Reshaping a minibinder for mycobacterial IdeR

The starting design is an 89-residue helical minibinder that lays its second helix against IdeR, the iron-dependent repressor and activator of Mycobacterium. All structures here are predictions, and every binding outcome is computed from them rather than measured.

Target sequence: MGPEPGADDANLVRLTELPAGSPVAVVVRQLTEHVQGDIDLITRLKDAGVVPNARVTVETTPGGGVTIVIPGHENVTLPHEMAHAVKVEKV

Starting binder: QSFPFSEEDRKNLERLRKKLEKALESGKISPKEAERLFRLVLAAEYWYDWYFYGDYEAENPEERKKVRGETLNRMRKLQKKLEKFLEKQ

Predicted complex (target, then binder):
Amino acid sequence: MGPEPGADDANLVRLTELPAGSPVAVVVRQLTEHVQGDIDLITRLKDAGVVPNARVTVETTPGGGVTIVIPGHENVTLPHEMAHAVKVEKV
Amino acid sequence: QSFPFSEEDRKNLERLRKKLEKALESGKISPKEAERLFRLVLAAEYWYDWYFYGDYEAENPEERKKVRGETLNRMRKLQKKLEKFLEKQ
């Protein structure tokens, strides 16, 4: 299958679109273009461990935030607008 | 249109980070200045990671190419800006 619009997206969801209520294992795959010029936002994403092909566990928090859980690290909660910038693949 | 991003670009970011560490240790920049400057190095390193190891949300391959080129330009501009700051210290 050649690279068609939407083909890669069929397997990807935004962090904000993951089901609530239980931890989900994902792989970080895509970043939206509109956030790349926002240095504060992208450095917070990097500090949270949101880097290409990273395998992380994600939990939805009360209030709509998205918590990144990486073994051996403190949990980091991303606000909705930051989490919306990241697309992942469910494991 | 842009020069290809290379392994030398990555090595230059590492050298820049080390120069910032030395400037902080020697007192040439304050801890507050260092914090801001390290965040800019972090951003450049992150753009490098996404350019080489990641992917960008795009409608089609041409738009993806455009986004990749913009990212490269942002990283290079930021690196030059940081080098100028260090030359003045």

On the binder's helix 2, Tyr46, Trp47 and Trp50 cover a largely hydrophobic surface that includes target Leu31, Ile39, Ile42, Val51 and Pro52. The following loop pairs with the backbone of a target strand, and helix 3 meets target Glu33 and Gln36. Below, residues belong to the binder unless marked as the target's. Each step modifies the working design, meaning the best so far, and is compared with it.

Problem: What does p.Leu40Gln + p.Ala43Asn + p.Asp55Leu + p.Arg74Tyr do to the starting design?

Solution: Predicted binding is greatly reduced. Leu40 and Ala43 rest on target Ile39, a greasy neighbor that may suit polar amides poorly. The variant cannot be placed reliably, however, and any of the four substitutions could be responsible.

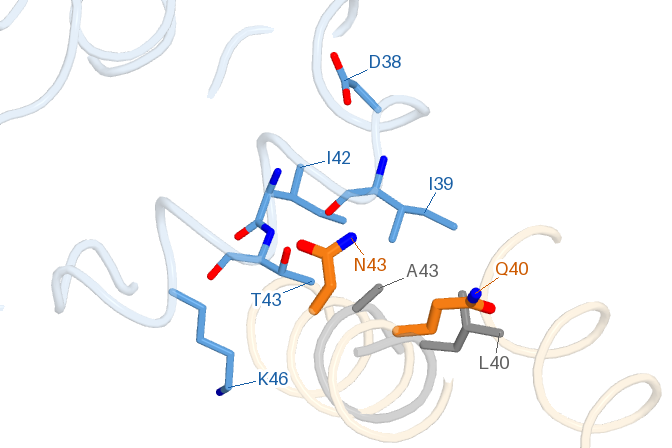
Binder p.Ala43Asn + p.Leu40Gln is shown with old side chains in gray, new ones in orange, and target residues including Ile39 and Ile42 in blue. The close-ups each come from a single predicted structure, whose polar contacts are dashed; only those that persist from model to model count as bonds in the text.

Problem: How does p.Arg39Met + p.Leu40Met + p.Tyr56Lys + p.Glu59Arg fare?

Solution: It is computed to be strongly unfavorable. Methionine cannot reproduce the hydrogen bond from Arg39 to target Thr43, and lysine lacks the ring that Tyr56 sets against target Gln36. With no dependable model of the complex, these remain possible explanations.

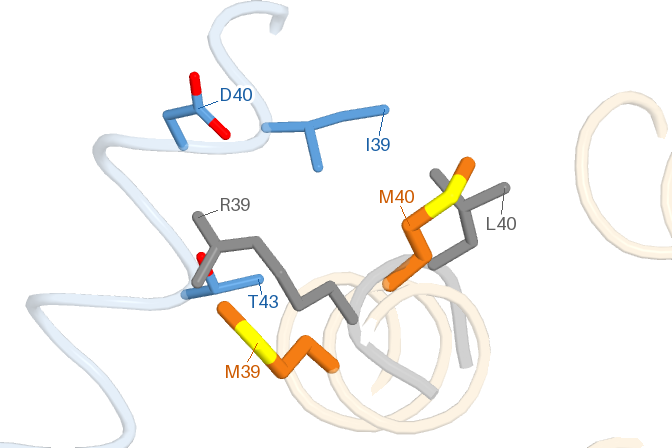
Binder p.Arg39Met + p.Leu40Met appears with target Ile39, Asp40 and Thr43.

Problem: What follows from p.Glu57Gln + p.Glu59Asp + p.Glu63Ile + p.Val67Ile, in the loop and helix 3?

Solution: Predicted binding is sharply reduced. Glu57 forms salt bridges with target Arg14 and Lys87, whereas Glu59 and Glu63 make no lasting contact. Glutamine keeps the shape of Glu57 but drops its charge, a plausible cause that this step does not isolate.

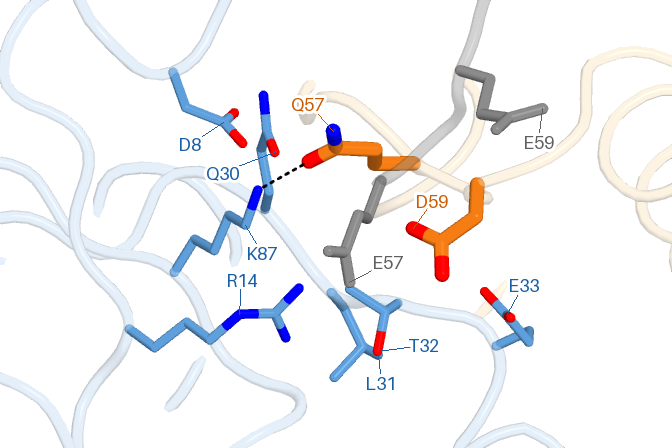
Binder p.Glu57Gln + p.Glu59Asp appears with target Arg14, Leu31 and Lys87.

Problem: What is the effect of p.Ala43Arg + p.Asp55Trp?

Solution: The pair is computed to be highly unfavorable. Arginine may crowd the spot where little Ala43 meets target Ile39 and Ile42, and tryptophan may disturb the hydrogen bond from Asp55 to target Gln30.

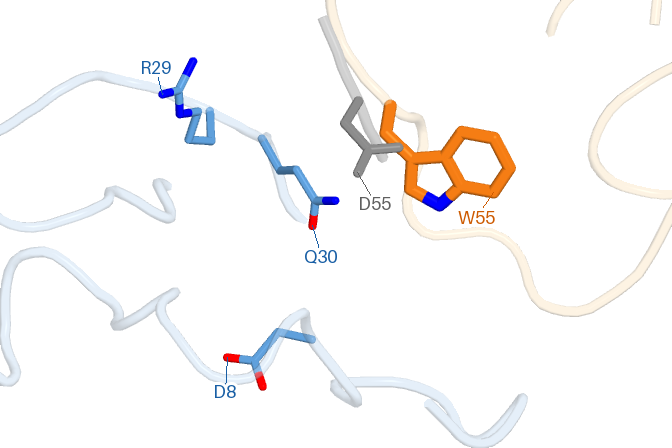
Binder p.Asp55Trp appears with target Asp8, Arg29 and Gln30.

Problem: Where does p.Leu42Phe + p.Glu57Arg + p.Glu59Leu + p.Arg74Ala lead?

Solution: Predicted binding is reduced. Position 57 becomes positive where it faces target Arg14 and Lys87, suggesting repulsion. Alanine at 74 is also probably too short to reach target Gln36 and Gly37 as arginine does.

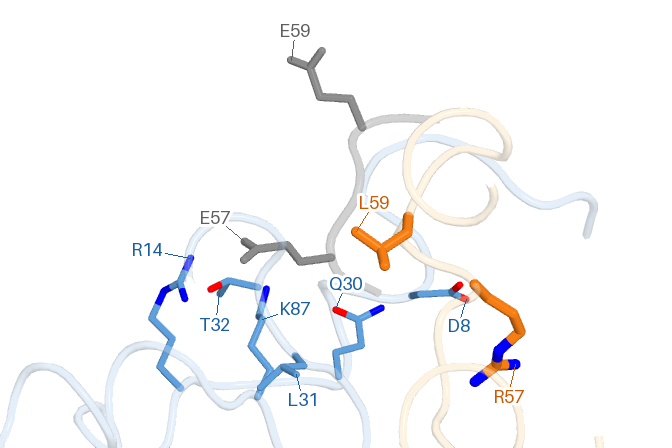
Binder p.Glu57Arg + p.Glu59Leu is drawn with target Arg14, Thr32 and Lys87.

Problem: How does p.Leu40Ile + p.Asp55Val compare?

Solution: It is computed to be unfavorable, so the starting sequence remains the working design. Both new side chains branch next to the backbone, which might alter the fit of position 40 on target Ile39 or strain the loop's pairing with target Leu31.

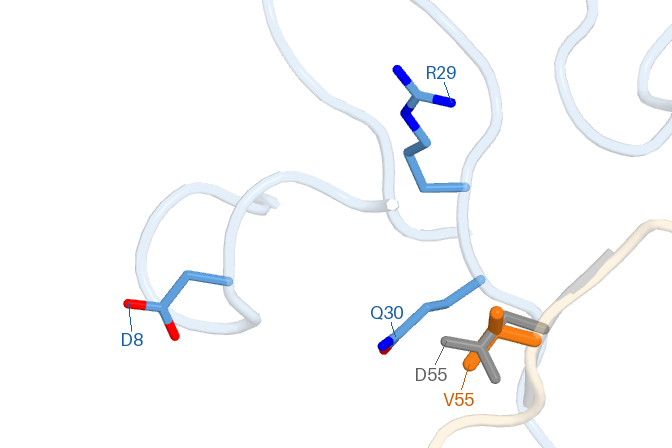
Binder p.Asp55Val is drawn with target Arg29 and Gln30.

Problem: What happens with p.Arg39Lys + p.Tyr46Met, both on helix 2?

Solution: Predicted binding is improved, and both substitutions carry forward. Lys39 trades a hydrogen bond to target Thr43 for packing there and a salt bridge with target Asp40. Met46 gives up tyrosine's hydrogen bond to the backbone of target Val50 but stays against target Ile42, Lys46 and Val51. The new charge pair, the flexible hydrophobic side chain or both may outweigh some packing lost by Ala43 and Trp47.

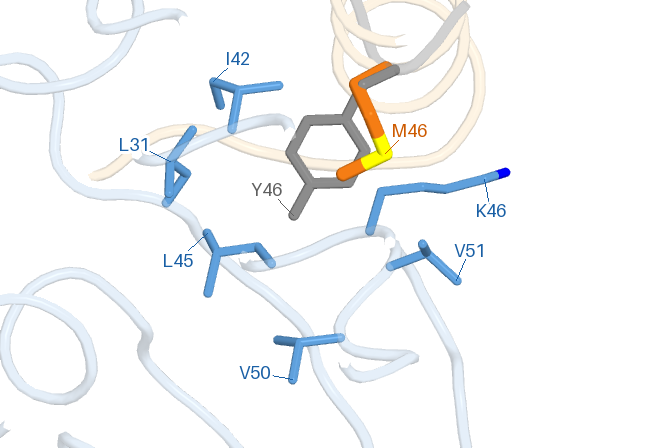
Binder p.Tyr46Met is drawn with target Ile42, Lys46, Val50 and Val51.

Problem: What does p.Asp55Ala + p.Val67Ile do to this working design?

Solution: Predicted binding is greatly reduced. Alanine removes the side chain that hydrogen-bonds to target Gln30, while isoleucine enlarges the one touching target Glu33. The variant's placement is uncertain, and these contacts do not settle why the drop is so large.

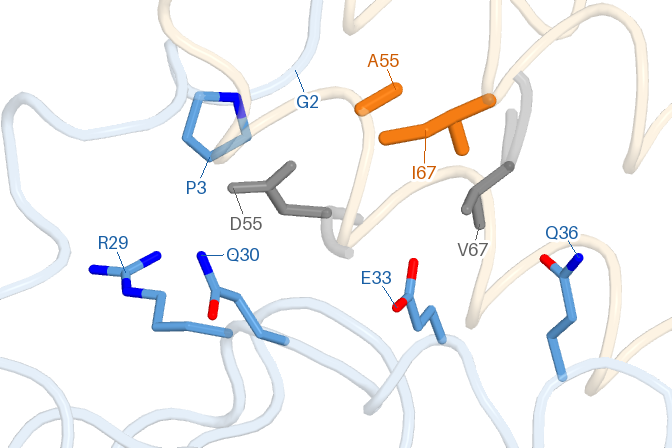
Binder p.Asp55Ala + p.Val67Ile appears with target Arg29, Gln30 and Glu33.

Problem: How does the loop pair p.Tyr56Phe + p.Glu57Arg turn out?

Solution: It is computed to be strongly unfavorable. Position 56, against target Leu31 and Gln36, loses only a hydroxyl. The likelier cause is the charge reversal at 57, which again forfeits the salt bridges to target Arg14 and Lys87.

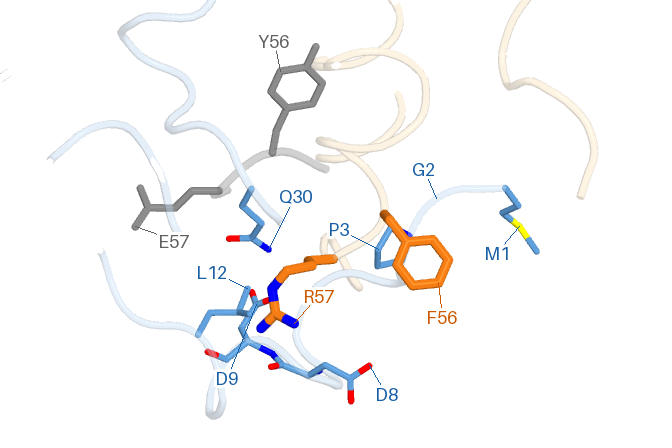
Binder p.Glu57Arg + p.Tyr56Phe appears with target Asp8, Asp9 and Gln30.

Problem: What comes of p.Leu42Thr + p.Trp47Tyr + p.Asp49Leu + p.Val67Ile?

Solution: The set is computed to be favorable, and all four join the working design. Leu49 lies on target Val51 and Pro52, nonpolar partners that should suit it. The salt bridge from Asp49 to target Lys46 disappears, but Glu45 takes it over. Tyr47 preserves tryptophan's hydrogen bond to the backbone of target Gln36, while Thr42 and Ile67 keep their predecessors' partners. The gain cannot be assigned to one substitution.

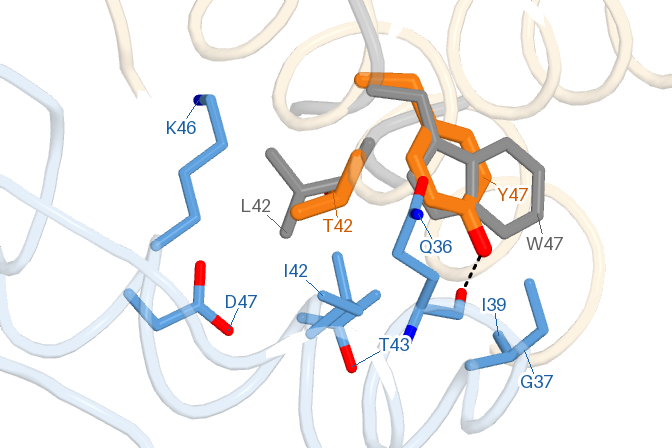
Binder p.Trp47Tyr + p.Leu42Thr appears with target Gln36, Ile39, Thr43 and Lys46.

Problem: What about p.Glu63Phe + p.Arg64Ile, on helix 3?

Solution: Predicted binding is reduced. Phe63 replaces a like-charge encounter with target Glu33 by packing, but Ile64 loses arginine's salt bridge to target Asp9. Asp55 and Glu57 also lose their backbone hydrogen bonds to target Leu31. Together these losses probably outweigh the relieved repulsion.

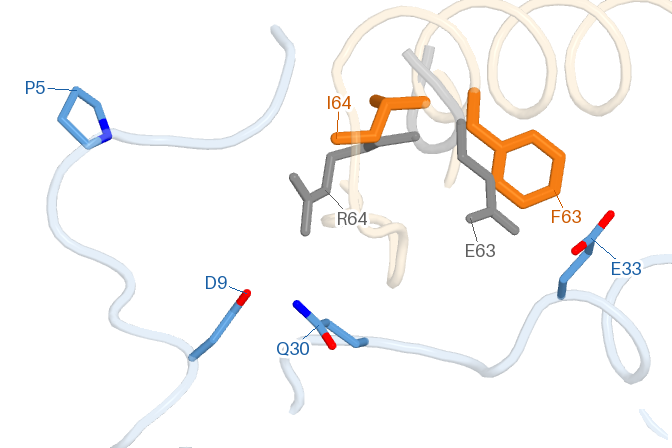
Binder p.Arg64Ile + p.Glu63Phe is shown with target Asp9 and Glu33.

Problem: How does p.Leu49Thr + p.Trp50Glu + p.Pro61Val + p.Arg74Leu fare?

Solution: It is computed to be highly unfavorable. Leu49 and Trp50 together cover target Leu31, Val51 and Pro52. A polar threonine and a charged glutamate probably match that nonpolar patch badly, though no trustworthy structure confirms it.

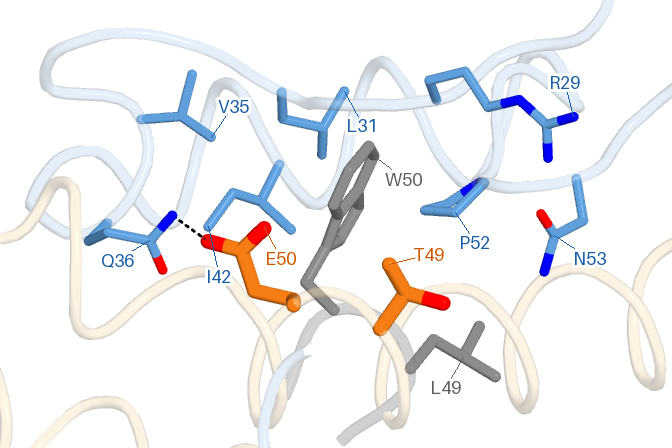
Binder p.Trp50Glu + p.Leu49Thr is shown with target Arg29, Leu31 and Pro52.

Problem: What results from p.Ala23Met + p.Trp50Leu + p.Asp55Ala + p.Lys66Arg?

Solution: Predicted binding is improved, and all four are kept. Leu50 covers less than tryptophan but holds on to target Leu31 and Pro52. Ala55 loses hydrogen bonds to target Arg29 and Gln30, yet retains its backbone bond to target Leu31, touches target Pro52 and removes a negative charge near target Asp9. Arg66 adds a salt bridge to target Glu33, while Met23 on helix 1 stays out of the interface. Ala55 and Ile67, unfavorable together earlier, are now both present, so their effect seems to depend on the surrounding sequence.

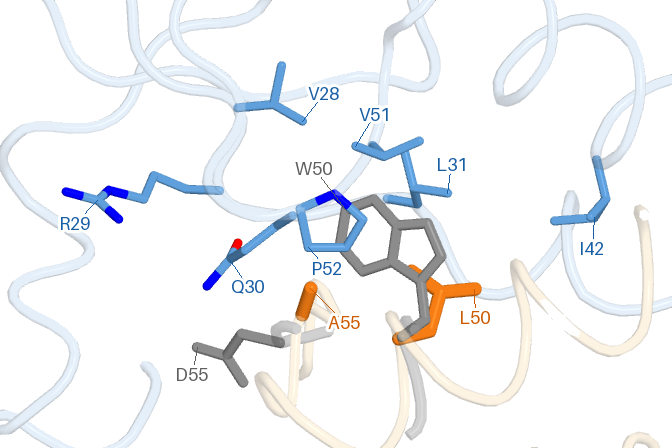
Binder p.Trp50Leu + p.Asp55Ala is shown with target Gln30, Leu31 and Pro52.

Problem: Where does p.Glu45Lys + p.Met46Ala + p.Glu57Ala + p.Pro61Met take the design?

Solution: Predicted binding is sharply reduced. The acids that pair with target Lys46, Arg14 and Lys87 are gone, and alanine probably leaves a gap where Met46 meets target Ile42 and Val51. Each loss could contribute.

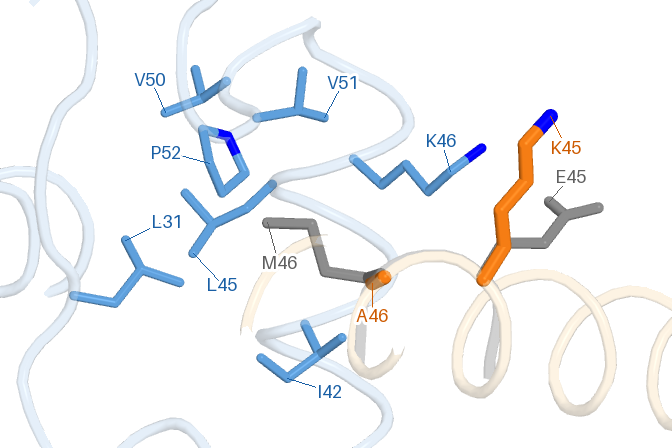
Binder p.Met46Ala + p.Glu45Lys is drawn with target Ile42, Lys46 and Val51.

Problem: What is the effect of p.Ala43Asn + p.Tyr47Ile + p.Tyr56His + p.Glu59Lys?

Solution: The combination is computed to be strongly unfavorable. Isoleucine cannot supply the hydrogen bond from Tyr47 to target Gln36, and asparagine again brings polarity toward target Ile39. Tyr56 only grazes the target and Glu59 has no regular partner, making the helix substitutions the likelier causes.

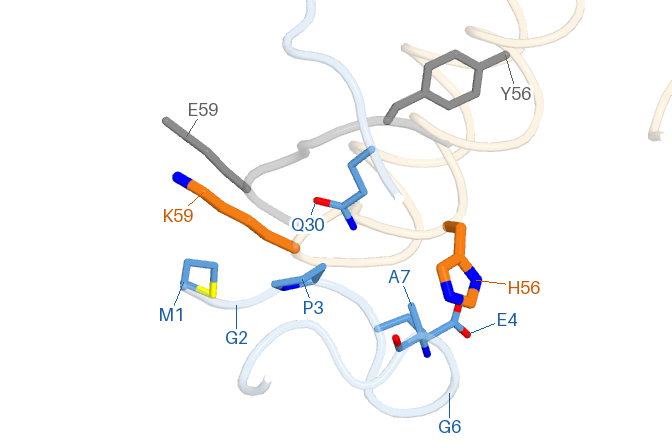
Binder p.Tyr56His + p.Glu59Lys is drawn with target Pro3, Glu4 and Gln30.

Problem: How does p.Met46Pro + p.Arg64Glu + p.Glu70Gln + p.Arg74Asn compare?

Solution: Predicted binding is greatly reduced. Proline lacks the backbone NH a helix needs and may distort helix 2 where it covers target Ile42 and Val51. Glu64 may also repel target Asp9, the partner of Arg64.

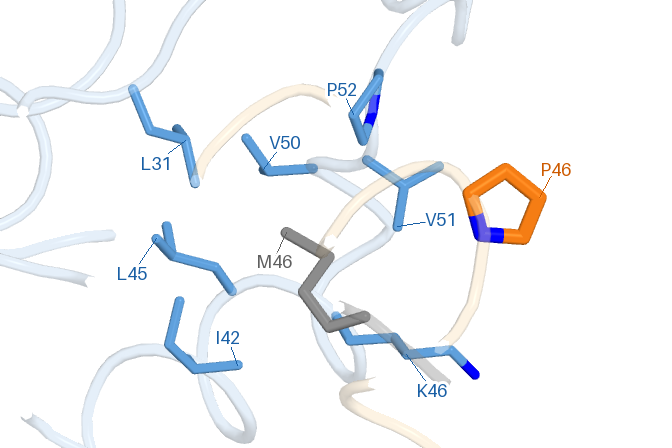
Binder p.Met46Pro is drawn with target Ile42, Val51 and Pro52.

The best design overall comes from the thirteenth step and carries p.Ala23Met + p.Arg39Lys + p.Leu42Thr + p.Tyr46Met + p.Trp47Tyr + p.Asp49Leu + p.Trp50Leu + p.Asp55Ala + p.Lys66Arg + p.Val67Ile. Its predicted binding is greatly improved over the start, and its interface is modelled with confidence.

Final binder: QSFPFSEEDRKNLERLRKKLEKMLESGKISPKEAERLFKLVTAAEMYYLLYFYGAYEAENPEERKRIRGETLNRMRKLQKKLEKFLEKQ

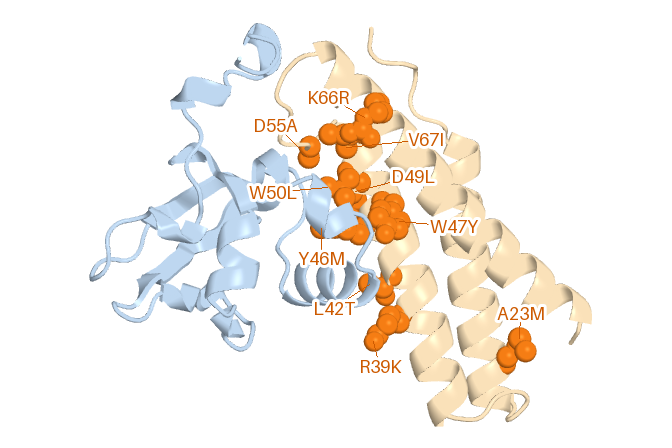
The final complex shows the target in pale blue and the binder in pale orange, with side chains that differ from the start as orange spheres.

For this target, the predictions favor a nonpolar face on helix 2, with a small Ala43 against target Ile39, and Met46, Leu49 and Leu50 over target Leu31, Ile42, Val51 and Pro52. They favor an aromatic hydrogen-bond donor at 47 for the backbone of target Gln36, and a loop whose backbone at 55 and 57 pairs with target Leu31. Around these they favor complementary charges: Glu57 for target Arg14 and Lys87, Lys39 for target Asp40, Glu45 for target Lys46, Arg64 for target Asp9 and Arg66 for target Glu33.

Although every step combines substitutions, the predictions argue against replacing Glu57 or Arg64, putting larger polar residues at 43, placing alanine or proline at 46, or burying a charge at 50.